Designing a minibinder for a CUB domain-containing protein

The target is a CUB domain-containing protein from Ovalentaria, possibly a single domain of it.

Target sequence: LWLSINCNVVLTEAQGDFTSPCYPQKYPNSHTCKWTMQAPTGFIIQLSFLDFELEEAQDCMYDRVVVNTGSTESKFCGLTARGLTLNSTRNVMEVSFISDFSIQKKGFTVSFQHDLKQAVGMLL

Starting binder sequence: GAEAALKAFFMMAIVKLADMLNRYRVPFSDAKLMELGLGAVESSRSAEELRYHLREIRRQIEEANPEPIEEIEQHFEGAEEMLEEIERAFQ

A model of the two together, with the target as the first chain:
Amino acid sequence: LWLSINCNVVLTEAQGDFTSPCYPQKYPNSHTCKWTMQAPTGFIIQLSFLDFELEEAQDCMYDRVVVNTGSTESKFCGLTARGLTLNSTRNVMEVSFISDFSIQKKGFTVSFQHDLKQAVGMLL
Amino acid sequence: GAEAALKAFFMMAIVKLADMLNRYRVPFSDAKLMELGLGAVESSRSAEELRYHLREIRRQIEEANPEPIEEIEQHFEGAEEMLEEIERAFQ
């Protein structure tokens, strides 16, 4: 935690977007940001990376975006998340961005929305 | 303490530099880089001394590969800045 800039954001709107710091300019070094998307019970969250570029590294050991869908946690760097869509399993999704002390890239943009979790049942 | 934190960070920056030199195919041997890095750690006690050694390593890499690589330049700048920040945190 070397004089890093931290941000924590809770997003409750039914749809929205967010970016890495300074997008489309290069993101700062030594940053940690977390976005927590919360939907009403019975909804899930669909998230799409509209643009994505981070420092490429084995196991994303330098700069990374981590997405927690409730059931899985996935790490992304390089160009690997570009164009991906992810769905949460429940009504919360978390995205974390971590940059190390060197190498800055353009970063990323995200679009998200709440979707009603389908429950189909006809019982008498 | 400060000295231990500076040295630990410095070696981490040297290891990342080795990875970057390989990634960009810079003709500078890993063995030479590690020798320079360990020598710097053995001979230094302050951020200023470690920054001096980073500049000397940078100069040697530039001799081996005169065409600038932006990411490698950014790496040196980030490492020097972090050394100063680490030292300040202990004051």
């Amino acid at each position: 935690l070397w004089l890093s800039i931290n941000c924590n954001v809770v997003l409750t709107e039914a749809q929205g977007d967010f970016t890495s710091p300074c997008y489309p300019q290069k993101y700062p070094n030594s940053h940690t940001c977390k976005w927590t998307m919360q939907a009403p019970t019975g909804f899930i969250i669909q998230l799409s990376f509209l643009d994505f570029e981070l420092e490429e590294a084995q196991d994303c050991m330098y700069d990374r975006v981590v997405v927690n869908t409730g059931s899985t946690e996935s790490k992304f760097c390089g160009l690997t998340a570009r164009g991906l869509t992810l769905n949460s399993t429940r009504n919360v999704m978390e995205v974390s961005f971590i940059s190390d002390f060197s190498i800055q890239k353009k970063g990323f943009t995200v679009s998200f929305q709440h979707d009603l979790k389908q429950a189909v049942g006809m019982l008498l | 303490g400060a000295e231990a934190a500076l040295k630990a960070f410095f070696m981490m920056a040297i290891v990342k530099l080795a990875d970057m030199l390989n990634r960009y195919r810079v003709p500078f041997s890993d063995a030479k880089l590690m020798e320079l890095g360990l020598g710097a750690v053995e001979s230094s006690r302050s951020a200023e001394e470690l920054r001096y050694h980073l500049r000397e390593i940078r100069r040697q890499i530039e001799e081996a590969n005169p065409e600038p690589i932006e990411e490698i330049e950014q790496h040196f700048e980030g490492a020097e800045e972090m050394l100063e920040e680490i030292e300040r945190a202990f004051q």

All structures and binding effects here are computed rather than measured, so they may be mistaken.

1. Q: How does the binder mutant F9W/R23H/Q74Y compare with the starting design? A: It ranks far lower, so the start remains the incumbent, the best design so far. Originally, F9 on binder helix 1 lies against target F101, R23 forms a salt bridge with target E55, and Q74 on helix 4 hydrogen-bonds to the backbone of target Q104. The mutant cannot be placed reliably on the target. Larger rings at 9 and 74 may crowd the interface, and the shorter, mostly neutral histidine probably gives up the salt bridge.

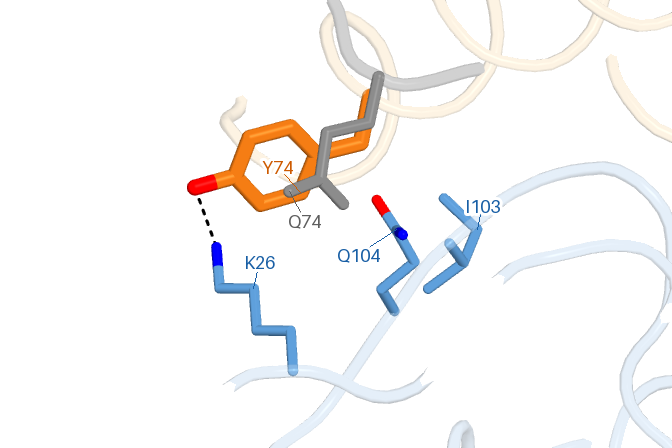
Q74Y near target K26, I103 and Q104, with the old side chain gray, the new one orange and target residues blue. These views use one predicted model apiece and draw its polar contacts as dashes; some don't hold up in repeat predictions, and the text doesn't count them.

2. Q: What happens with F9Y/K16D? A: This mutant also ranks far lower, with no dependable binding position. In the incumbent, binder K16 pairs with acidic target E55 and D100, lies against Y62 and F101, and hydrogen-bonds to S102, including its backbone. Aspartate puts a short, negative side chain beside those acids. Repulsion seems a likelier cause than the hydroxyl added at position 9.

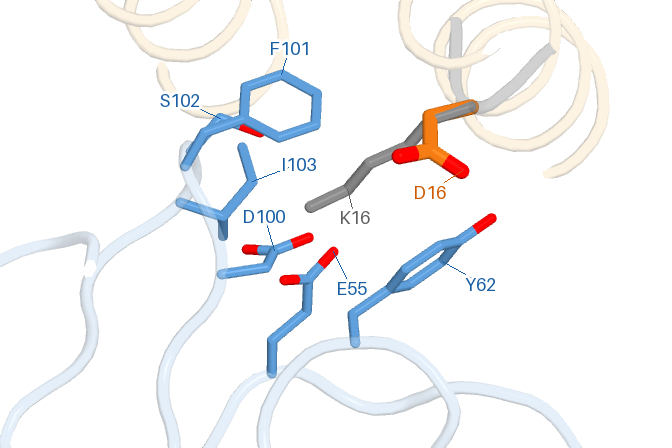
K16D laid onto the earlier design's pose, with target E55, Y62, D100, F101 and S102.

3. Q: And if the swaps are F9Y/Q74E? A: The mutant ranks higher and becomes the incumbent. Binder Y9 rests on target L1 instead of F101. E74 trades the hydrogen bond to the target Q104 backbone for a salt bridge with K26 and contact with I103. The new charge pair may help, although binder M12 loses touch with target F101 and R23 loses its bridge to E55. Tyrosine is evidently tolerated at 9, which points to K16D as the problem in mutant 2.

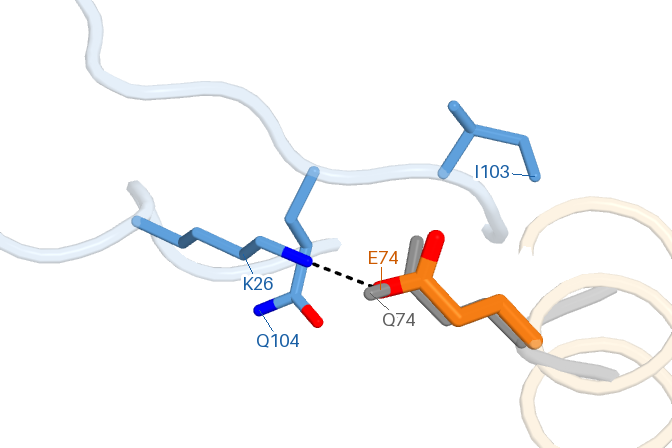
Q74E with target K26, I103 and Q104.

4. Q: Where does E71D/H75V place? A: It ranks higher, and both swaps carry forward. Binder D71 stays against target I103 but lacks the salt bridge E71 made with K105. V75 gives up histidine's hydrogen bond to target S102, keeps contact with F101 and S102, and adds I103. Binder M12 and A79 now meet target F101, and R23 hydrogen-bonds to the E56 backbone. A compact, nonpolar valine may suit this greasy loop, though its effect cannot be separated from that of E71D.

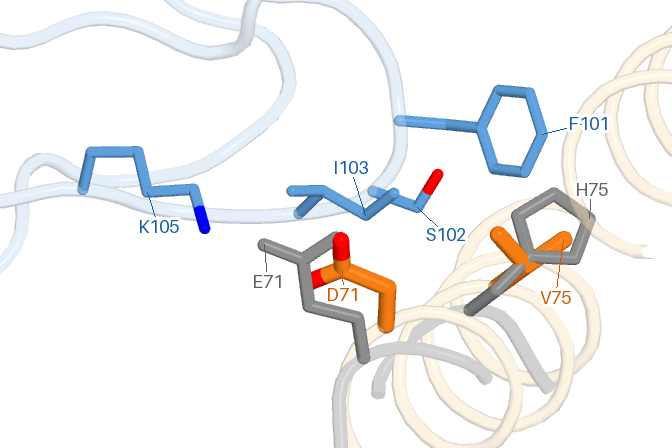
H75V and E71D with target F101, S102, I103 and K105.

5. Q: How does A13D/K16R/D71G fare? A: It ranks far lower, and its position on the target is uncertain. Binder A13 sits against target F101, where a charged aspartate would be costly to bury. Arginine keeps the charge of K16, but its broad tip may not fit among target E55, D100 and S102. Glycine at 71 removes the side chain that touches target I103 and may loosen helix 4. Any of these could be responsible.

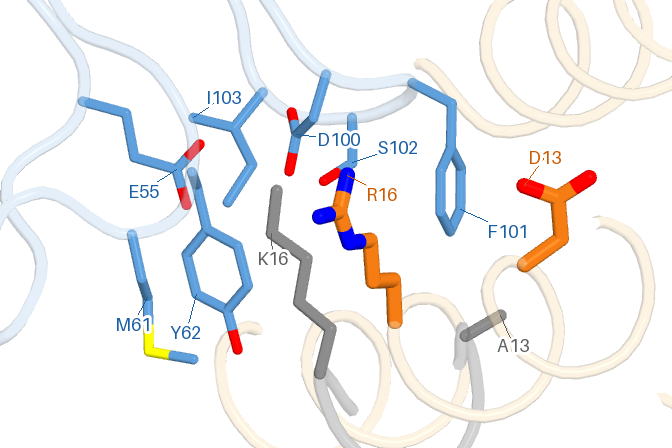
K16R and A13D with target E55, Y62, D100, F101 and S102.

6. Q: What does E85D/A89I do near the end of helix 4? A: The ranking is about the same, and the incumbent stays. Binder E85 only grazes target W2, whereas D85 lies against L1. A89 has no lasting contact, and the larger I89 just brushes target W2 and L3. These contacts at the target's N-terminus may be too light to matter much.

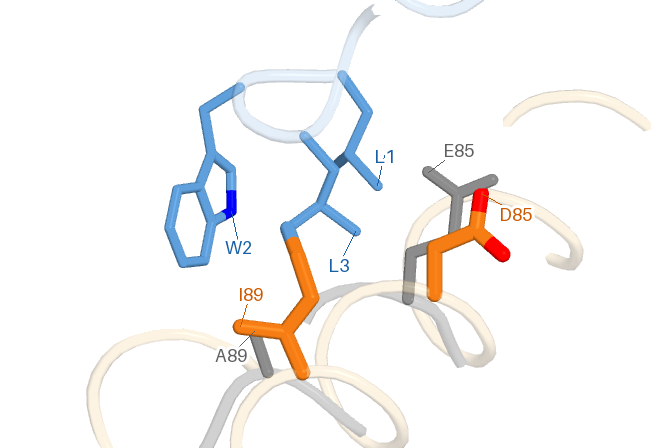
A89I and E85D with target L1, W2 and L3.

7. Q: What comes of D71S/M82V? A: The pair ranks far lower and yields no trustworthy complex. In the incumbent, binder D71 touches target I103 and M82 reaches F101. Serine removes a negative charge near target K105, while the short, branched valine may fall short of the F101 ring. Both are plausible losses, and neither is tested alone.

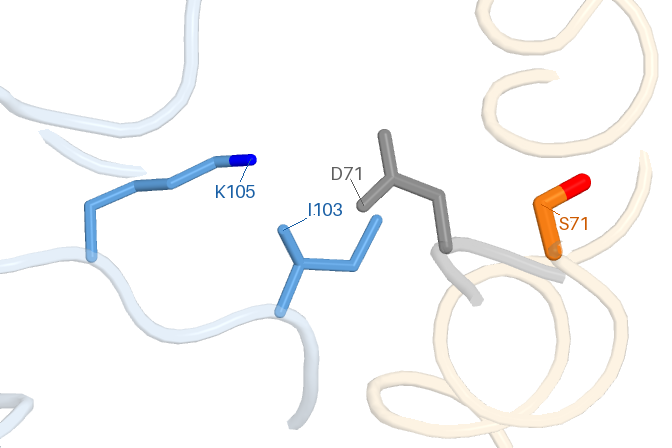
D71S laid onto the earlier design's pose, with target I103 and K105.

8. Q: How about M20S/R23E on helix 1? A: It ranks far lower, again without a reliable placement. Binder M20 supplies nonpolar surface to target I103, which a small, polar serine would largely remove. R23 donates a hydrogen bond to the target E56 backbone. Glutamate cannot donate that bond and may be repelled by target E55 and E56.

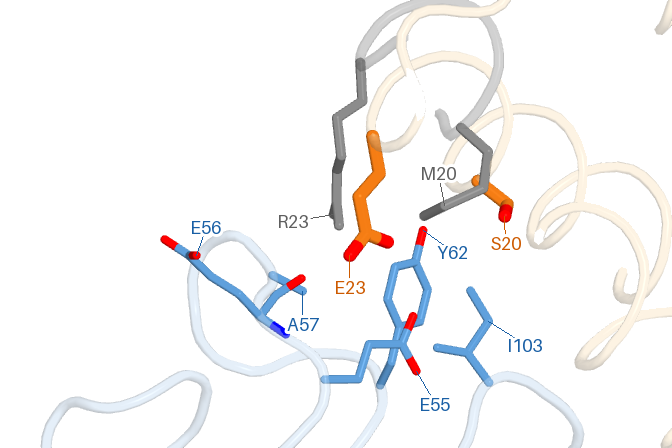
M20S and R23E laid onto the earlier design's pose, with target E55, E56, Y62 and I103.

9. Q: What is the effect of E74K/E85D? A: The mutant ranks about level with the incumbent and is not kept. Binder K74 still lies along target I103 but lacks the hydrogen bond that E74 makes to the Q104 backbone in the incumbent. Binder E70 loses its salt bridge with target K26, and D85 makes no lasting contact. Since a charge reversal is tolerated, the acid at 74 seems dispensable, while either side chain's carbon stem can cover target I103.

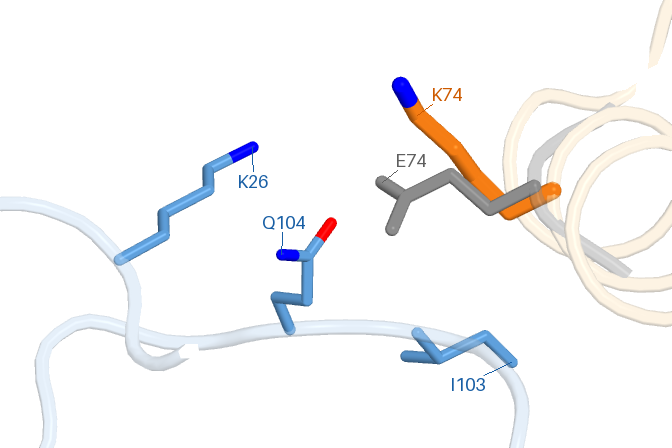
E74K with target K26, I103 and Q104.

10. Q: Where does K16Y/D71Y/E85L land? A: It ranks far lower, with no convincing bound arrangement. Tyrosine at binder position 16 cannot form salt bridges with target E55 and D100, and another at 71 brings a bulky ring to target I103. Leucine replaces a residue that only skims target W2. Losing the lysine is the leading suspect, though the swaps are not separated.

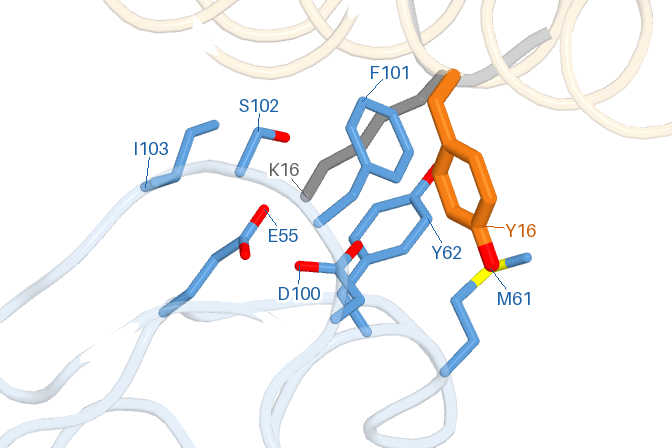
K16Y laid onto the earlier design's pose, with target E55, Y62, D100, F101 and S102.

11. Q: How does Y9F/V75H/G78A, with two starting residues restored, compare? A: Its rank is essentially unchanged, so the incumbent holds. Binder F9 returns to target F101, where the incumbent's Y9 lies on W2. H75 regains the hydrogen bond to target S102 but gives up I103. A78 sits against target F101 and S102, which glycine only grazed, while binder A79 and M82 lose F101. Gains and losses around that ring may roughly cancel.

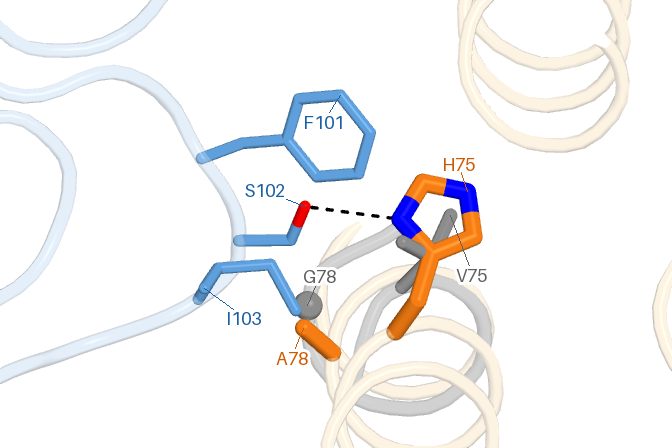
V75H and G78A with target F101, S102 and I103.

12. Q: What follows from M20Q/A79R? A: The mutant ranks far lower and cannot be positioned with confidence. Glutamine is close to methionine in size, but offers a polar amide to target I103. Binder A79 lies against target F101, where a long, charged arginine may have no room. Both swaps put polar groups at nonpolar contacts, a plausible reason for the drop.

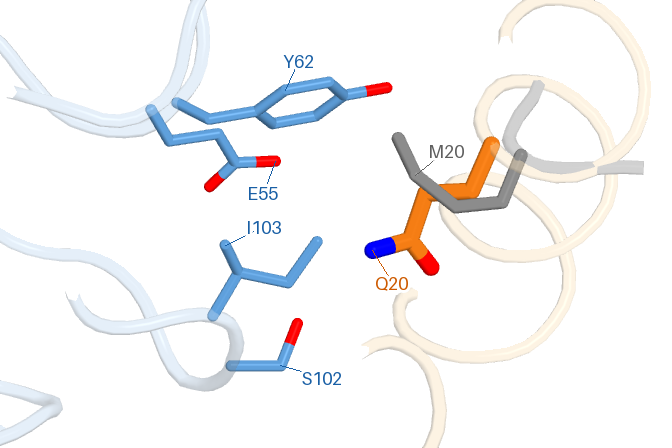
M20Q with target E55, Y62, S102 and I103.

13. Q: How does R25G/G78A/R88E do? A: It ranks lower. Binder A78 again meets target F101 and S102, while A79 loses F101 and E70 loses its bridge to target K26. Binder positions 25, in a loop, and 88, on helix 4, make no lasting target contact before or after. G78A also appeared in the level-ranking mutant 11, so the contacts do not settle the cause. Replacing both arginines might affect the binder's fold or overall charge.

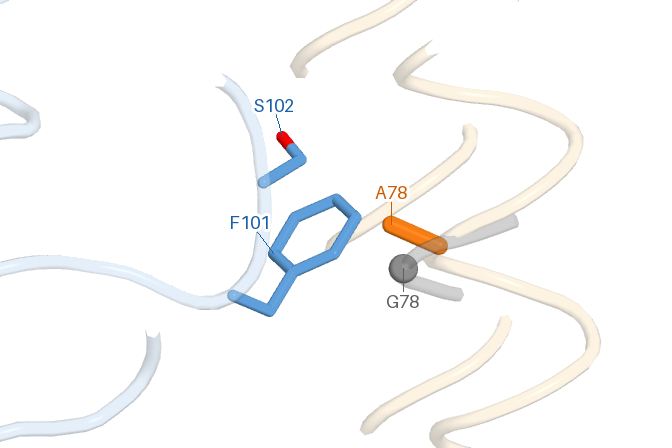
G78A with target F101 and S102.

14. Q: What about A13Y/A79L? A: This one ranks far lower, and no credible complex emerges. The two binder alanines, on helices 1 and 4, both touch target F101. Their small size probably leaves room for its ring, and tyrosine and leucine may fill that space. Extra hydrophobic bulk need not help where the surfaces already meet.

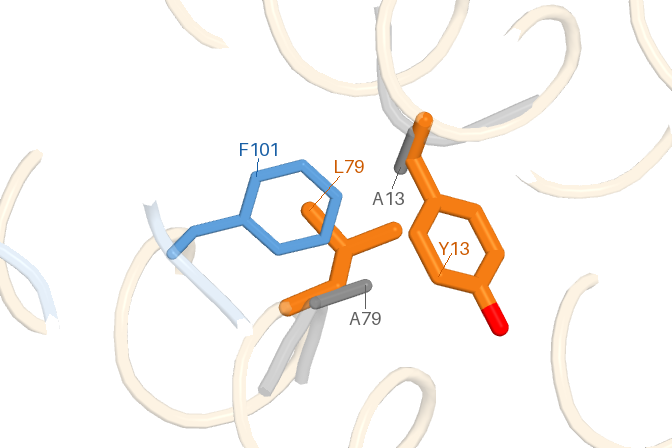
A13Y and A79L laid onto the earlier design's pose, with target F101.

15. Q: What results from M20V/R58Q/A89I? A: It ranks higher and takes over as the incumbent. Binder V20 keeps the contact with target I103 using a smaller side chain that is still nonpolar, unlike the serine and glutamine tried there. I89 now rests against target W2, while position 58 on helix 3 stays out of steady contact. Binder Y9 gains contact with target L1, and R23 recovers its salt bridge with E55. A89I brought no gain alongside E85D, so it cannot simply be given the credit here.

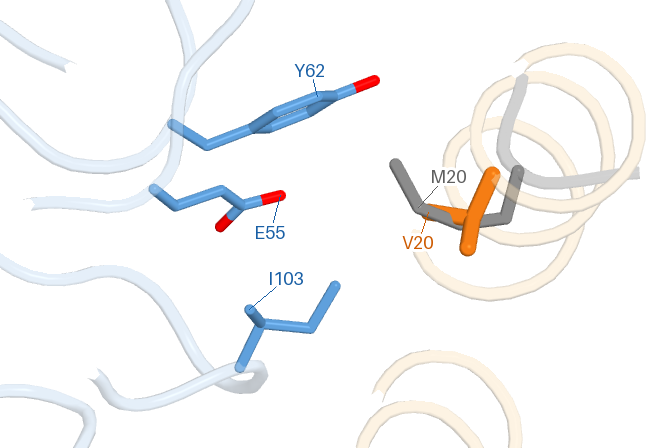
M20V with target E55, Y62 and I103.

16. Q: How does Y9H/D19P measure up? A: It ranks far lower. Binder Y9 lies against target L1 and hydrogen-bonds to its backbone, whereas H9 touches and hydrogen-bonds to W2. P19 loses the hydrogen bond from D19 to target Y62 and only brushes that ring, and binder R23 loses its bridge to E55. Proline also lacks the backbone NH that a helix relies on, so it may distort helix 1 close to K16.

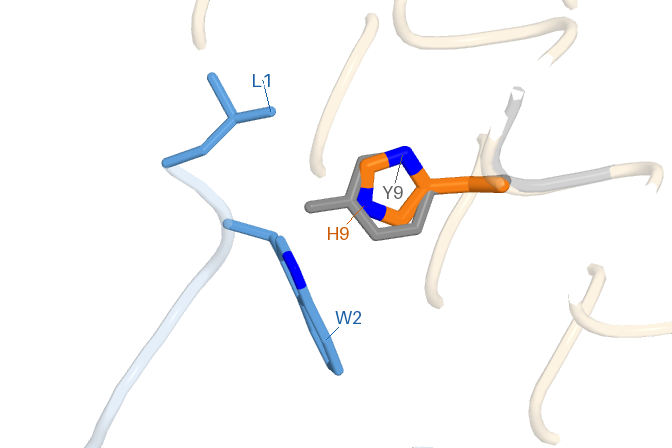
Y9H with target L1 and W2.

17. Q: What does G78N/F90Q bring? A: The mutant ranks far lower. Binder N78 fits against target F101 and S102 and hydrogen-bonds to S102, where glycine made only glancing contact, but binder Y9 no longer rests on target L1. Position 90 has no lasting target contact in either form. The contacts alone do not explain so large a fall. Asparagine may be awkward to bury here, or F90 may support the binder's own fold.

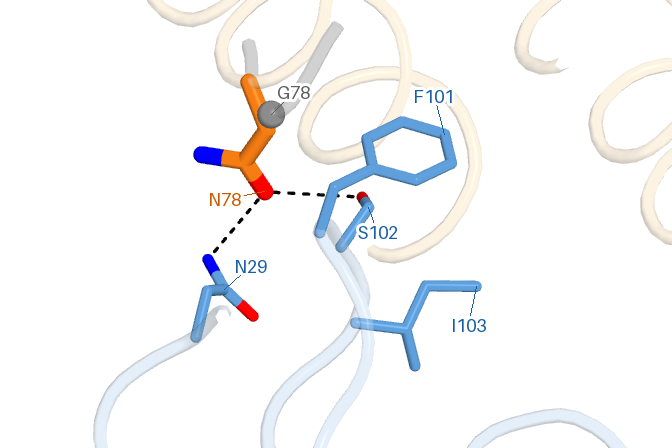
G78N with target N29, F101, S102 and I103.

18. Q: Where does K16Y/E70W stand? A: It ranks far lower, with its placement unresolved. Tyrosine again removes the charge that binder K16 presents to target E55 and D100, and tryptophan cannot keep the salt bridge between binder E70 and target K26. That bridge also vanished in mutant 9 at little cost, so K16Y is the stronger suspect, though tryptophan's bulk could contribute.

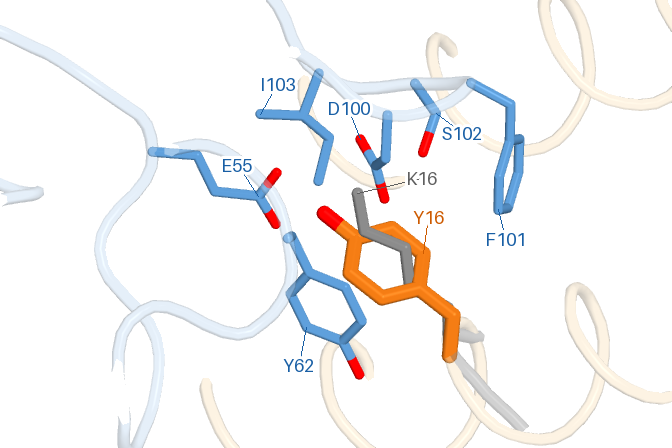
K16Y laid onto the earlier design's pose, with target E55, Y62, D100, F101 and S102.

The best design overall is mutant 15, which carries F9Y/M20V/R58Q/E71D/Q74E/H75V/A89I. It ranks far higher than the start, and its interface is predicted with confidence.

Final binder sequence: GAEAALKAYFMMAIVKLADVLNRYRVPFSDAKLMELGLGAVESSRSAEELRYHLREIQRQIEEANPEPIEDIEEVFEGAEEMLEEIERIFQ

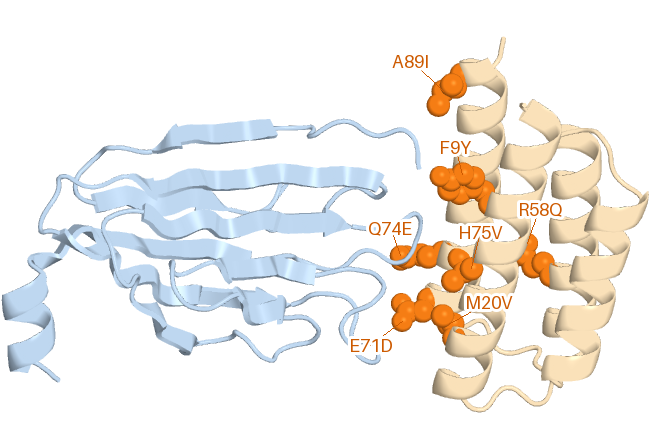
The whole final complex, with the target pale blue, the binder pale orange and side chains that differ from the start as orange spheres.

The predictions favor a binder whose helices 1 and 4 meet the target loop from D100 to K105. Lysine at binder position 16 appears central, pairing with target E55 and D100 and hydrogen-bonding to S102. Every mutant replacing it ranks far lower, even with arginine, although each carries other swaps. Nearby, binder R23 pairs with target E55 and D19 hydrogen-bonds to Y62.

For target F101 and I103, the predictions favor nonpolar side chains of modest size. In the final design, binder M12, A13, V75 and M82 surround target F101, while V20 and V75 meet I103. Small residues at 78 and 79 appear to leave the necessary room, and histidine is also tolerated at 75.

At the edges, binder E70 and E74 pair with target K26 and D71 with K105, though these bridges come and go and seem less essential. Binder Y9, I86 and I89 cover target L1 and W2, with phenylalanine a workable alternative at 9.

Judging from combined swaps, the predictions argue against acids at binder positions 16 and 23, bulky or charged residues at 13 and 79, polar residues at 20, and proline within helix 1. They also advise caution about shortening M82, removing the acid at 71 or placing asparagine at 78.